# Refining a minibinder against uroporphyrinogen decarboxylase

The target, uroporphyrinogen decarboxylase: MEIKKDIMTSKERVAAFLEGKPLDRIVAMPIVTSNTAQLIGKSQKDFQLNSEVMTKSHIAGFEKFGYDLLYLFTNCSYLAEAMGQKLVYFENEPASCRDPVVKTPEDISKINVAEGYEANLPVYYEAIEMIQKEIGDQVNVAVCFSGPFSTASTLRGHEQFIKDTYNNPELCHELMKMATESAKNFITEVVKRGAIPIILEPLSSGSLISPRSFKQFSKPYITELVEHAHELGTIIPLHICEKTTKIIDQMSETGADVLSIDLCDLEVAKEKVSGKSVILGNVSPSDDLLFGPVERIHETCKNLIEIMDGFKPGFILSTGCETSDKVPMENIQALMDSARYYGVNEDFQNQV

The starting binder, 86 residues long: DEEEERLIYFGRRLFGLDEETVEEKIDDFDYDFYLMYFFRELSNRFEDDDDIDDDELDDFLEDFARRFGLDDDDADYLRRLYRRIR

In silico complex, binder last:
Amino acid sequence: MEIKKDIMTSKERVAAFLEGKPLDRIVAMPIVTSNTAQLIGKSQKDFQLNSEVMTKSHIAGFEKFGYDLLYLFTNCSYLAEAMGQKLVYFENEPASCRDPVVKTPEDISKINVAEGYEANLPVYYEAIEMIQKEIGDQVNVAVCFSGPFSTASTLRGHEQFIKDTYNNPELCHELMKMATESAKNFITEVVKRGAIPIILEPLSSGSLISPRSFKQFSKPYITELVEHAHELGTIIPLHICEKTTKIIDQMSETGADVLSIDLCDLEVAKEKVSGKSVILGNVSPSDDLLFGPVERIHETCKNLIEIMDGFKPGFILSTGCETSDKVPMENIQALMDSARYYGVNEDFQNQV
Amino acid sequence: DEEEERLIYFGRRLFGLDEETVEEKIDDFDYDFYLMYFFRELSNRFEDDDDIDDDELDDFLEDFARRFGLDDDDADYLRRLYRRIR
């Protein structure tokens, strides 16, 4: 396999992609986050709580792999933490919520709409600023955060929240409205610093709730966040992991500029999304990245590039979900090598 | 065990839970946790099918119960919950 050198910077490539201009290779944005802490010998805990560690880890990952976006993300619960949820921090795992704060409807008085500077939110703002100063001319920075359904679910307890959608929908909406306002405030602070906000909605995946429930409980609030981001003048990707074939049309209808997908039938996605949103994905985080040999990853990437060739408004090669800390570094490299072999624009390469 | 590894993956990836919390849910047979995992497995098994007949559900529950060591009372509970929230 003859790997071609990158000619454009990651930032130039993404800009050209968004403008519909020729690229040196396809855009490749594997979702690489806390796994980079090991590159500088730091713990997952330090990665989550120390903006310098978060910054140096992401820079090290970029220097090693040269991917086209930095995804600042540590855990699914940090916006809920900013609203008043207590989390537990671990040395080698993302922080988690062991004791949801809203045990009864009256417990809503124990949480607040986050204004943007509570808890550990400033760690992200500081990391954005430091990364932008050091390599912001080479690569864009994004920040991933849980959307309203997933944030409300953290505050209430995930299993209970899903049952509430049937038994107490008014409580679900009340929590999601607070989470939506909190997310808007966070988006504002992220966009002020030149970073791209990315909505994560794992709890409203088709693996967990029906398309009808997604329409009723998740889609309206995602749409509100998208409208807010657009008013601020930025694009906003939407990521929903696991099964999304039955909701991909609704994901597009939120107005999200990029749909980051995992277990989704790509022919259905192409049909439903054509002309509306960029598709990003979907190398399997387990079957390919965690457990597969390099050769499987090359084959998967080759097939994705072929299947998605010519899709409008565009396709970005990526993973289906966040790469775990157990994913071999060579498997991340294999995705990037595939972009630099199968995704190369021969016409562009020949002009240089 | 592969089945436990899948449950750990599910709890960590979708719910953002730490491994110890997921292991406790497995060890204590947390019905709500297993119900969510059951629906995920059911969705994967039947893909786009919104309507599953009673024989298909029975076969799936028997297989699920065998894979995870569930007794008849636990399996009956999952069946009742499925019927309630479907």
């Amino acid at each position: 396999m003859e790997i071609k050198k990158d000619i454009m910077t990651s930032k130039e490539r993404v800009a050209a992609f968004l403008e519909g201009k020729p690229l040196d290779r396809i855009v490749a944005m594997p979702i690489v986050t806390s796994n980079t802490a090991q590159l500088i010998g730091k713990s997952q805990k330090d990665f989550q709580l120390n903006s310098e560690v978060m910054t140096k880890s992401h820079i090290a990952g970029f220097e090693k792999f040269g991917y086209d976006l930095l995804y600042l993300f540590t855990n699914c619960s940090y916006l809920a933490e900013a609203m008043g949820q207590k989390l537990v921090y671990f040395e080698n795992e993302p922080a988690s919520c062991r004791d949801p704060v809203v045990k009864t409807p009256e417990d809503i008085s124990k949480i607040n709409v986050a204004e943007g500077y509570e808890a550990n939110l400033p760690v992200y703002y500081e990391a954005i600023e430091m990364i932008q100063k050091e390599i912001g001319d080479q690569v864009n920075v994004a920040v991933c955060f849980s959307g309203p359904f997933s944030t409300a679910s953290t505050l209430r307890g995930h299993e209970q929240f899903i049952k509430d959608t049937y038994n107490n929908p008014e409580l679900c909406h009340e929590l999601m409205k607070m989470a939506t306002e909190s997310a808007k405030n966070f988006i504002t602070e992220v966009v002020k610093r030149g970073a791209i906000p990315i909505i994560l909605e794992p709890l409203s995946s088709g693996s967990l709730i029906s398309p009808r429930s997604f329409k009723q409980f998740s889609k309206p609030y995602i749409t509100e966040l998208v409208e807010h981001a657009h008013e601020l003048g930025t694009i906003i990707p939407l990521h929903i992991c696991e099964k999304t074939t039955k909701i991909i049309d609704q994901m597009s209808e939120t107005g999200a500029d990029v749909l980051s997908i995992d277990l989704c039938d790509l022919e259905v996605a192409k049909e439903k999304v054509s002309g509306k949103s960029v598709i990003l994905g979907n190398v399997s985080p387990s079957d390919d990245l965690l457990f597969g040999p390099v050769e499987r990853i090359h084959e998967t990437c080759k097939n994705l590039i072929e299947i998605m060739d010519g899709f409008k408004p565009g396709f970005i090669l990526s993973t289906g979900c966040e790469t775990s800390d157990k994913v071999p570094m060579e498997n991340i490299q294999a995705l990037m090598d595939s972009a630099r072999y199968y995704g190369v624009n021969e016409d562009f390469q020949n002009q240089v | 065990d592969e089945e436990e590894e899948r449950l750990i993956y599910f709890g960590r990836r979708l719910f953002g839970l730490d491994e110890e919390t997921v292991e406790e849910k497995i060890d204590d047979f947390d019905y709500d946790f297993y119900l969510m995992y059951f629906f995920r497995e059911l969705s994967n098994r039947f893909e786009d099918d919104d309507d599953i007949d009673d024989d298909e559900l029975d076969d799936f529950l028997e297989d699920f119960a065998r894979r995870f060591g569930l007794d008849d009372d636990d399996a009956d509970y999952l069946r009742r919950l499925y019927r309630r929230i479907r």

The site combines nonpolar patches with scattered charges. The binder's first helix rests on target Leu203 and Leu208, the following loop meets target Phe90 and Arg98, and its third helix runs past target Ile162, Lys163 and Glu242. All structures and outcomes here are computed rather than measured, and real binding may differ.

## Round 1: Leu17Ile

Binder Leu17, in the loop after the first helix, only grazes target Ser96 and Cys97. Isoleucine is predicted to impair binding, so leucine stays. The variant cannot be placed reliably on the target, leaving no contacts to interpret, though branching next to the backbone may strain the loop.

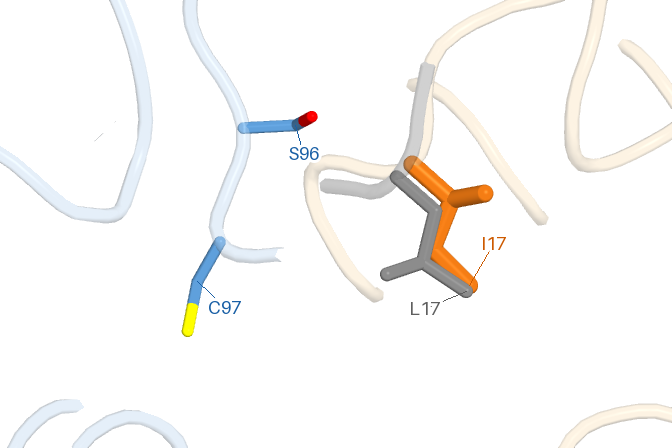
Leu17Ile beside target Ser96 and Cys97, with the old side chain gray, the new one orange and target residues blue. These views use one predicted model apiece and draw its polar contacts as dashes; the discussion ignores those that don't recur across predictions.

## Round 2: Ser43Asn

From the binder's third helix, Ser43 just reaches target Gly206 and Lys243. With asparagine, predicted affinity is much higher, and this becomes the best design so far. Asn43 lies against target Ser207 and hydrogen-bonds to its backbone, while binder Arg40 and Asn44 gain hydrogen bonds to target Ser207 and Glu242, respectively. The longer amide probably spans a gap that serine cannot.

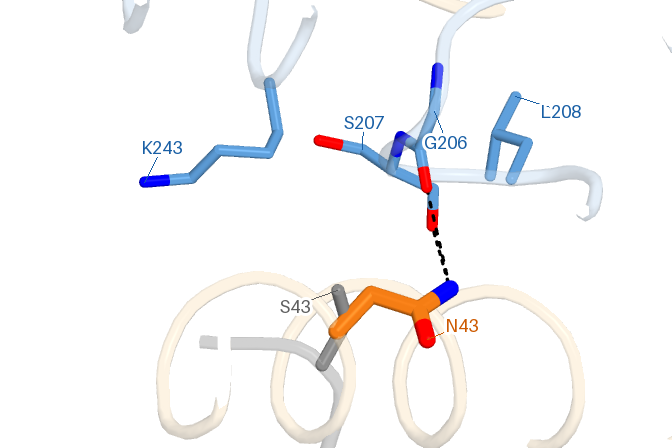
Ser43Asn with target Gly206, Ser207, Leu208 and Lys243.

## Round 3: Glu19Leu

Binder Glu19, in the second helix, hydrogen-bonds through its backbone to target Glu93, bringing two negative charges together. Leucine is predicted to be tolerated, without benefit, and is not kept. The backbone bond survives and the repulsion disappears, but contacts lost elsewhere may offset that relief.

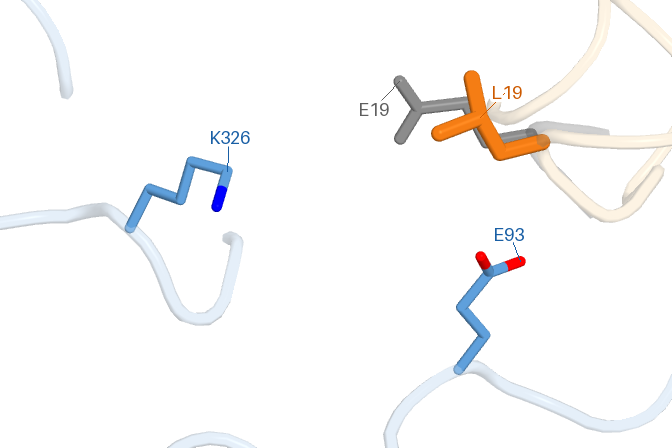
Glu19Leu with target Glu93 and Lys326.

## Round 4: Glu20Asp, Arg40His and Asp50Tyr

Binder Glu20, in the second helix, forms a salt bridge with target Arg98. Arg40, in the third, forms another with target Glu242, while loop residue Asp50 has no consistent partner. Together the substitutions are predicted to be severely damaging, and all are discarded. No dependable bound arrangement emerges. Shorter side chains may break both bridges, but no single substitution can be blamed.

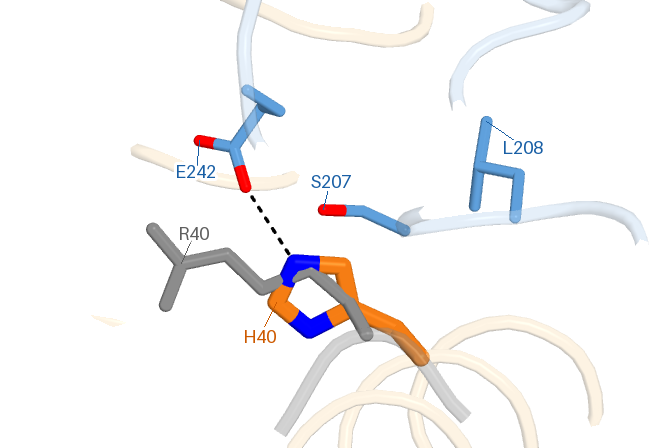
Arg40His with target Ser207, Leu208 and Glu242.

## Round 5: Met36Trp

Met36, in the binder's third helix, rests against target Glu159 and Ile162. Tryptophan leaves predicted affinity about the same, so methionine remains. The ring touches the same residues, suggesting room for bulk but little reward for it.

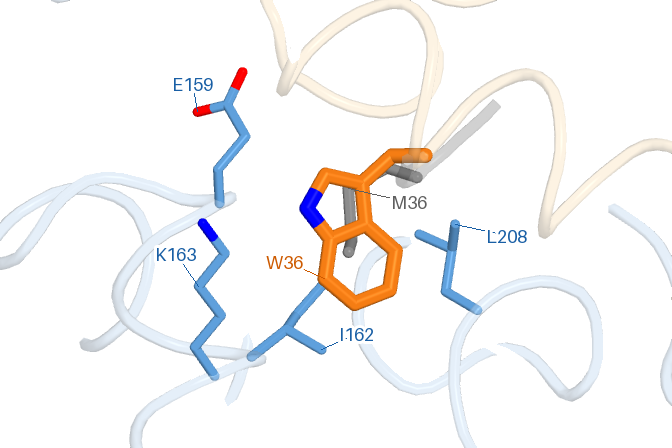
Met36Trp with target Glu159, Ile162, Lys163 and Leu208.

## Round 6: Asp48Trp

Binder loop residue Asp48 makes only glancing contact with target Lys246. The tryptophan variant is predicted to bind more tightly and is carried forward. Trp48 lies across target Ile209, Ser210 and Pro211 and hydrogen-bonds to the backbone at Gly206 and Ile209. Tryptophan offers both a broad nonpolar face and a hydrogen-bond donor, which probably suits this stretch.

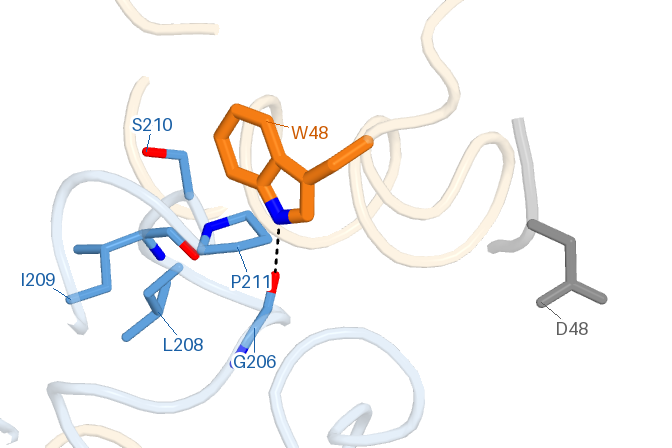
Asp48Trp, with the old binder overlaid on the new pose, beside target Gly206, Ile209, Ser210 and Pro211.

## Round 7: Phe39Tyr

Phe39, in the binder's third helix, brushes target Ser207. The predicted effect of tyrosine is neutral, and phenylalanine is retained. Tyr39 only skims target Ser207 and Leu208, and its hydroxyl apparently finds no partner.

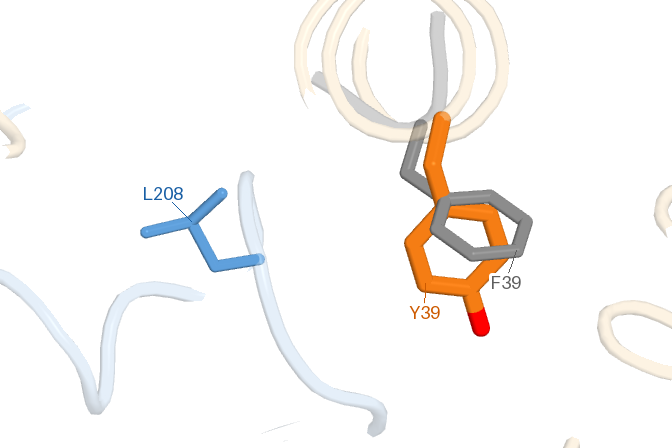
Phe39Tyr with target Leu208.

## Round 8: Gly16Thr

Binder loop residue Gly16 lightly touches target Ala95 and Ser96. Threonine is predicted to neither improve nor impair binding and is not adopted. It meets target Cys76, and binder Phe15 gains contact with target Leu208, but these additions seem to count for little.

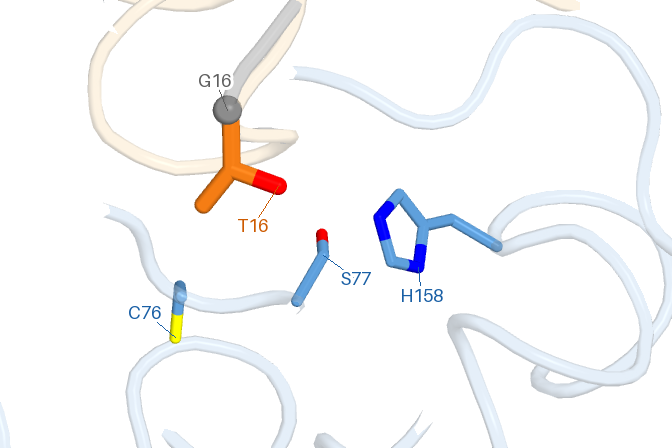
Gly16Thr with target Cys76, Ser77 and His158.

## Round 9: Leu81Trp

Leu81, in the binder's fifth helix, makes no lasting contact with the target. Tryptophan is predicted to be advantageous and joins the best design so far. Trp81 settles against target Lys163 and Tyr166, and binder Arg84 gains a hydrogen bond to that tyrosine's backbone. The larger ring likely covers surface beyond leucine's reach.

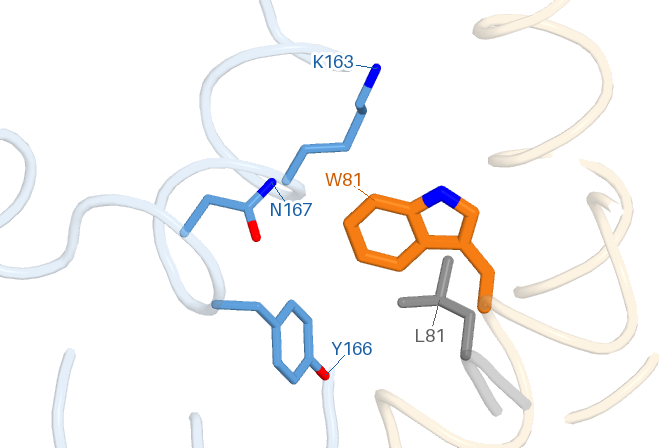
Leu81Trp with target Lys163, Tyr166 and Asn167.

## Round 10: Ile85Leu

One turn along, binder Ile85 leans on target Tyr166. Predicted binding is essentially unchanged with leucine, so isoleucine stays. Leu85 trades that contact for a hydrogen bond from its backbone to target Ser210. Other hydrogen bonds form and break, plausibly canceling out.

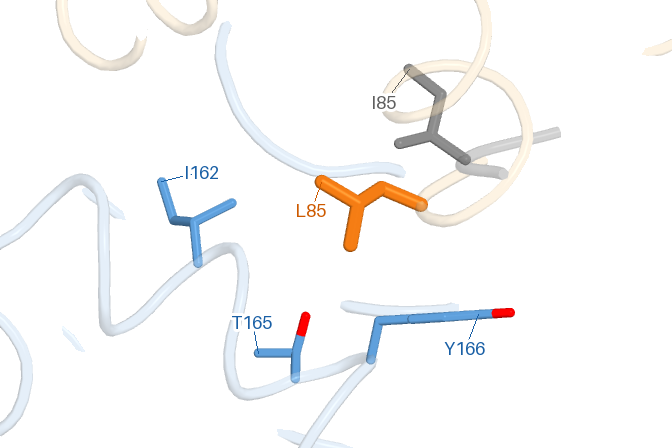
Ile85Leu with target Ile162, Thr165 and Tyr166.

## Round 11: Leu14Asn

Leu14, in the binder's first helix, sits among target Pro202, Leu208 and Glu242. Asparagine is predicted to be tolerated but brings no gain and is set aside. It hydrogen-bonds to the backbone of target Pro202, which may compensate for the lost packing.

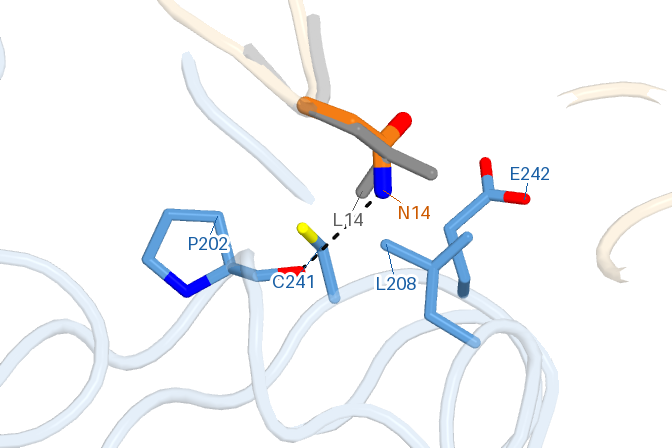
Leu14Asn with target Pro202, Leu208, Cys241 and Glu242.

## Round 12: Asp18Tyr

Binder loop residue Asp18 touches target Phe90, hydrogen-bonds to Ser96 and pairs with Arg98, although it lies near the like-charged Glu93. The tyrosine variant is predicted to bind more weakly and is dropped. Its ring contacts target Phe90 and Glu93, but the aspartate's polar bonds vanish, as does binder Glu20's bridge to target Arg98. New salt bridges elsewhere apparently cannot replace this network.

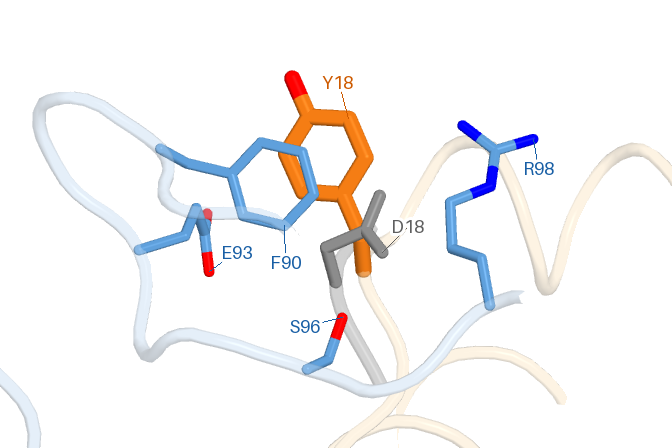
Asp18Tyr with target Phe90, Glu93, Ser96 and Arg98.

## Round 13: Leu14Met, Arg84Ile and Ile85Leu

Binder Leu14 contacts target Pro202, Leu208 and Glu242. In the binder's fifth helix, Arg84 and Ile85 both touch target Tyr166, and Arg84 hydrogen-bonds to its backbone and to neighboring Asn167. The combined predicted effect is positive, and all three are kept.

Met14 fits against target Leu208, Cys241 and Glu242, Ile84 rests on target Tyr166, and the backbone of Leu85 bonds to target Ser210. Binder Arg13 also gains a salt bridge with target Asp262, while binder Asn43 loses its hydrogen bond to target Ser207. Flexible methionine may help the first helix settle, but the credit cannot be divided: only Ile85Leu has been tried alone, with no predicted gain.

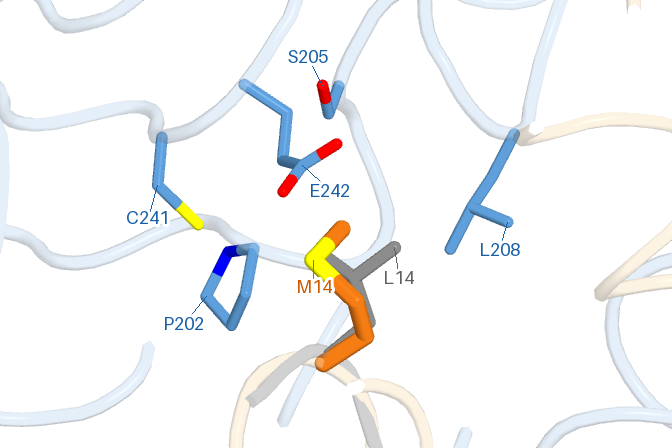
Leu14Met with target Pro202, Ser205, Leu208, Cys241 and Glu242.

## Round 14: Asp32Tyr

Asp32, in the binder's third helix, lies against target Glu159 and forms a salt bridge with target Lys163. Predicted affinity is far lower with tyrosine, so aspartate stays. Tyr32 contacts target His158 and Glu159 and bonds to the histidine's backbone, but the bridge is lost, along with that between binder Lys25 and target Glu159. Losing these charge pairs probably outweighs the new contacts.

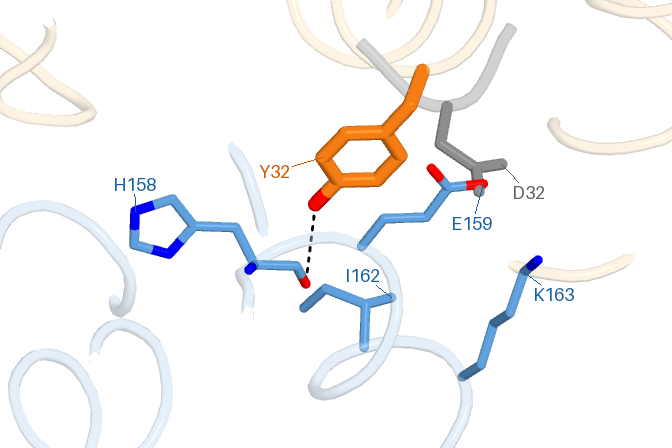
Asp32Tyr with target His158, Glu159, Ile162 and Lys163.

## The resulting design

The best design overall carries Leu14Met, Ser43Asn, Asp48Trp, Leu81Trp, Arg84Ile and Ile85Leu. It has a confidently modelled interface and is predicted to bind far more tightly than the starting binder.

Its sequence: DEEEERLIYFGRRMFGLDEETVEEKIDDFDYDFYLMYFFRELNNRFEWDDDIDDDELDDFLEDFARRFGLDDDDADYLRRWYRILR

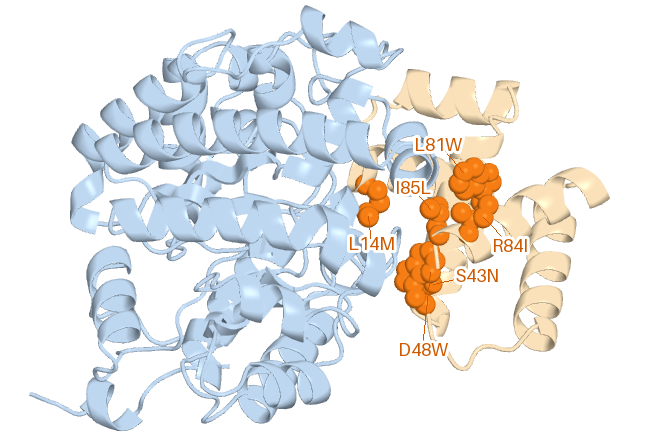
The final complex, with the target pale blue, the binder pale orange and side chains that differ from the start as orange spheres.

## What this target wants from a binder

The predictions favor longer side chains where they reach unused target surface: asparagine at binder position 43 beside target Ser207, tryptophan at 48 over target Ile209 to Pro211, and tryptophan at 81 against target Lys163 and Tyr166. Binder Met14, Ile84 and Leu85 are favored as a set, whereas extra bulk at 16, 36 or 39 brings no predicted benefit.

They also favor keeping aspartate at binder positions 18 and 32, opposite target Arg98 and Lys163, and leucine at 17. Binder Glu20 and Arg40 appear worth preserving too, although their roles are not isolated. Above all, the predictions argue against trading an established salt bridge for aromatic bulk.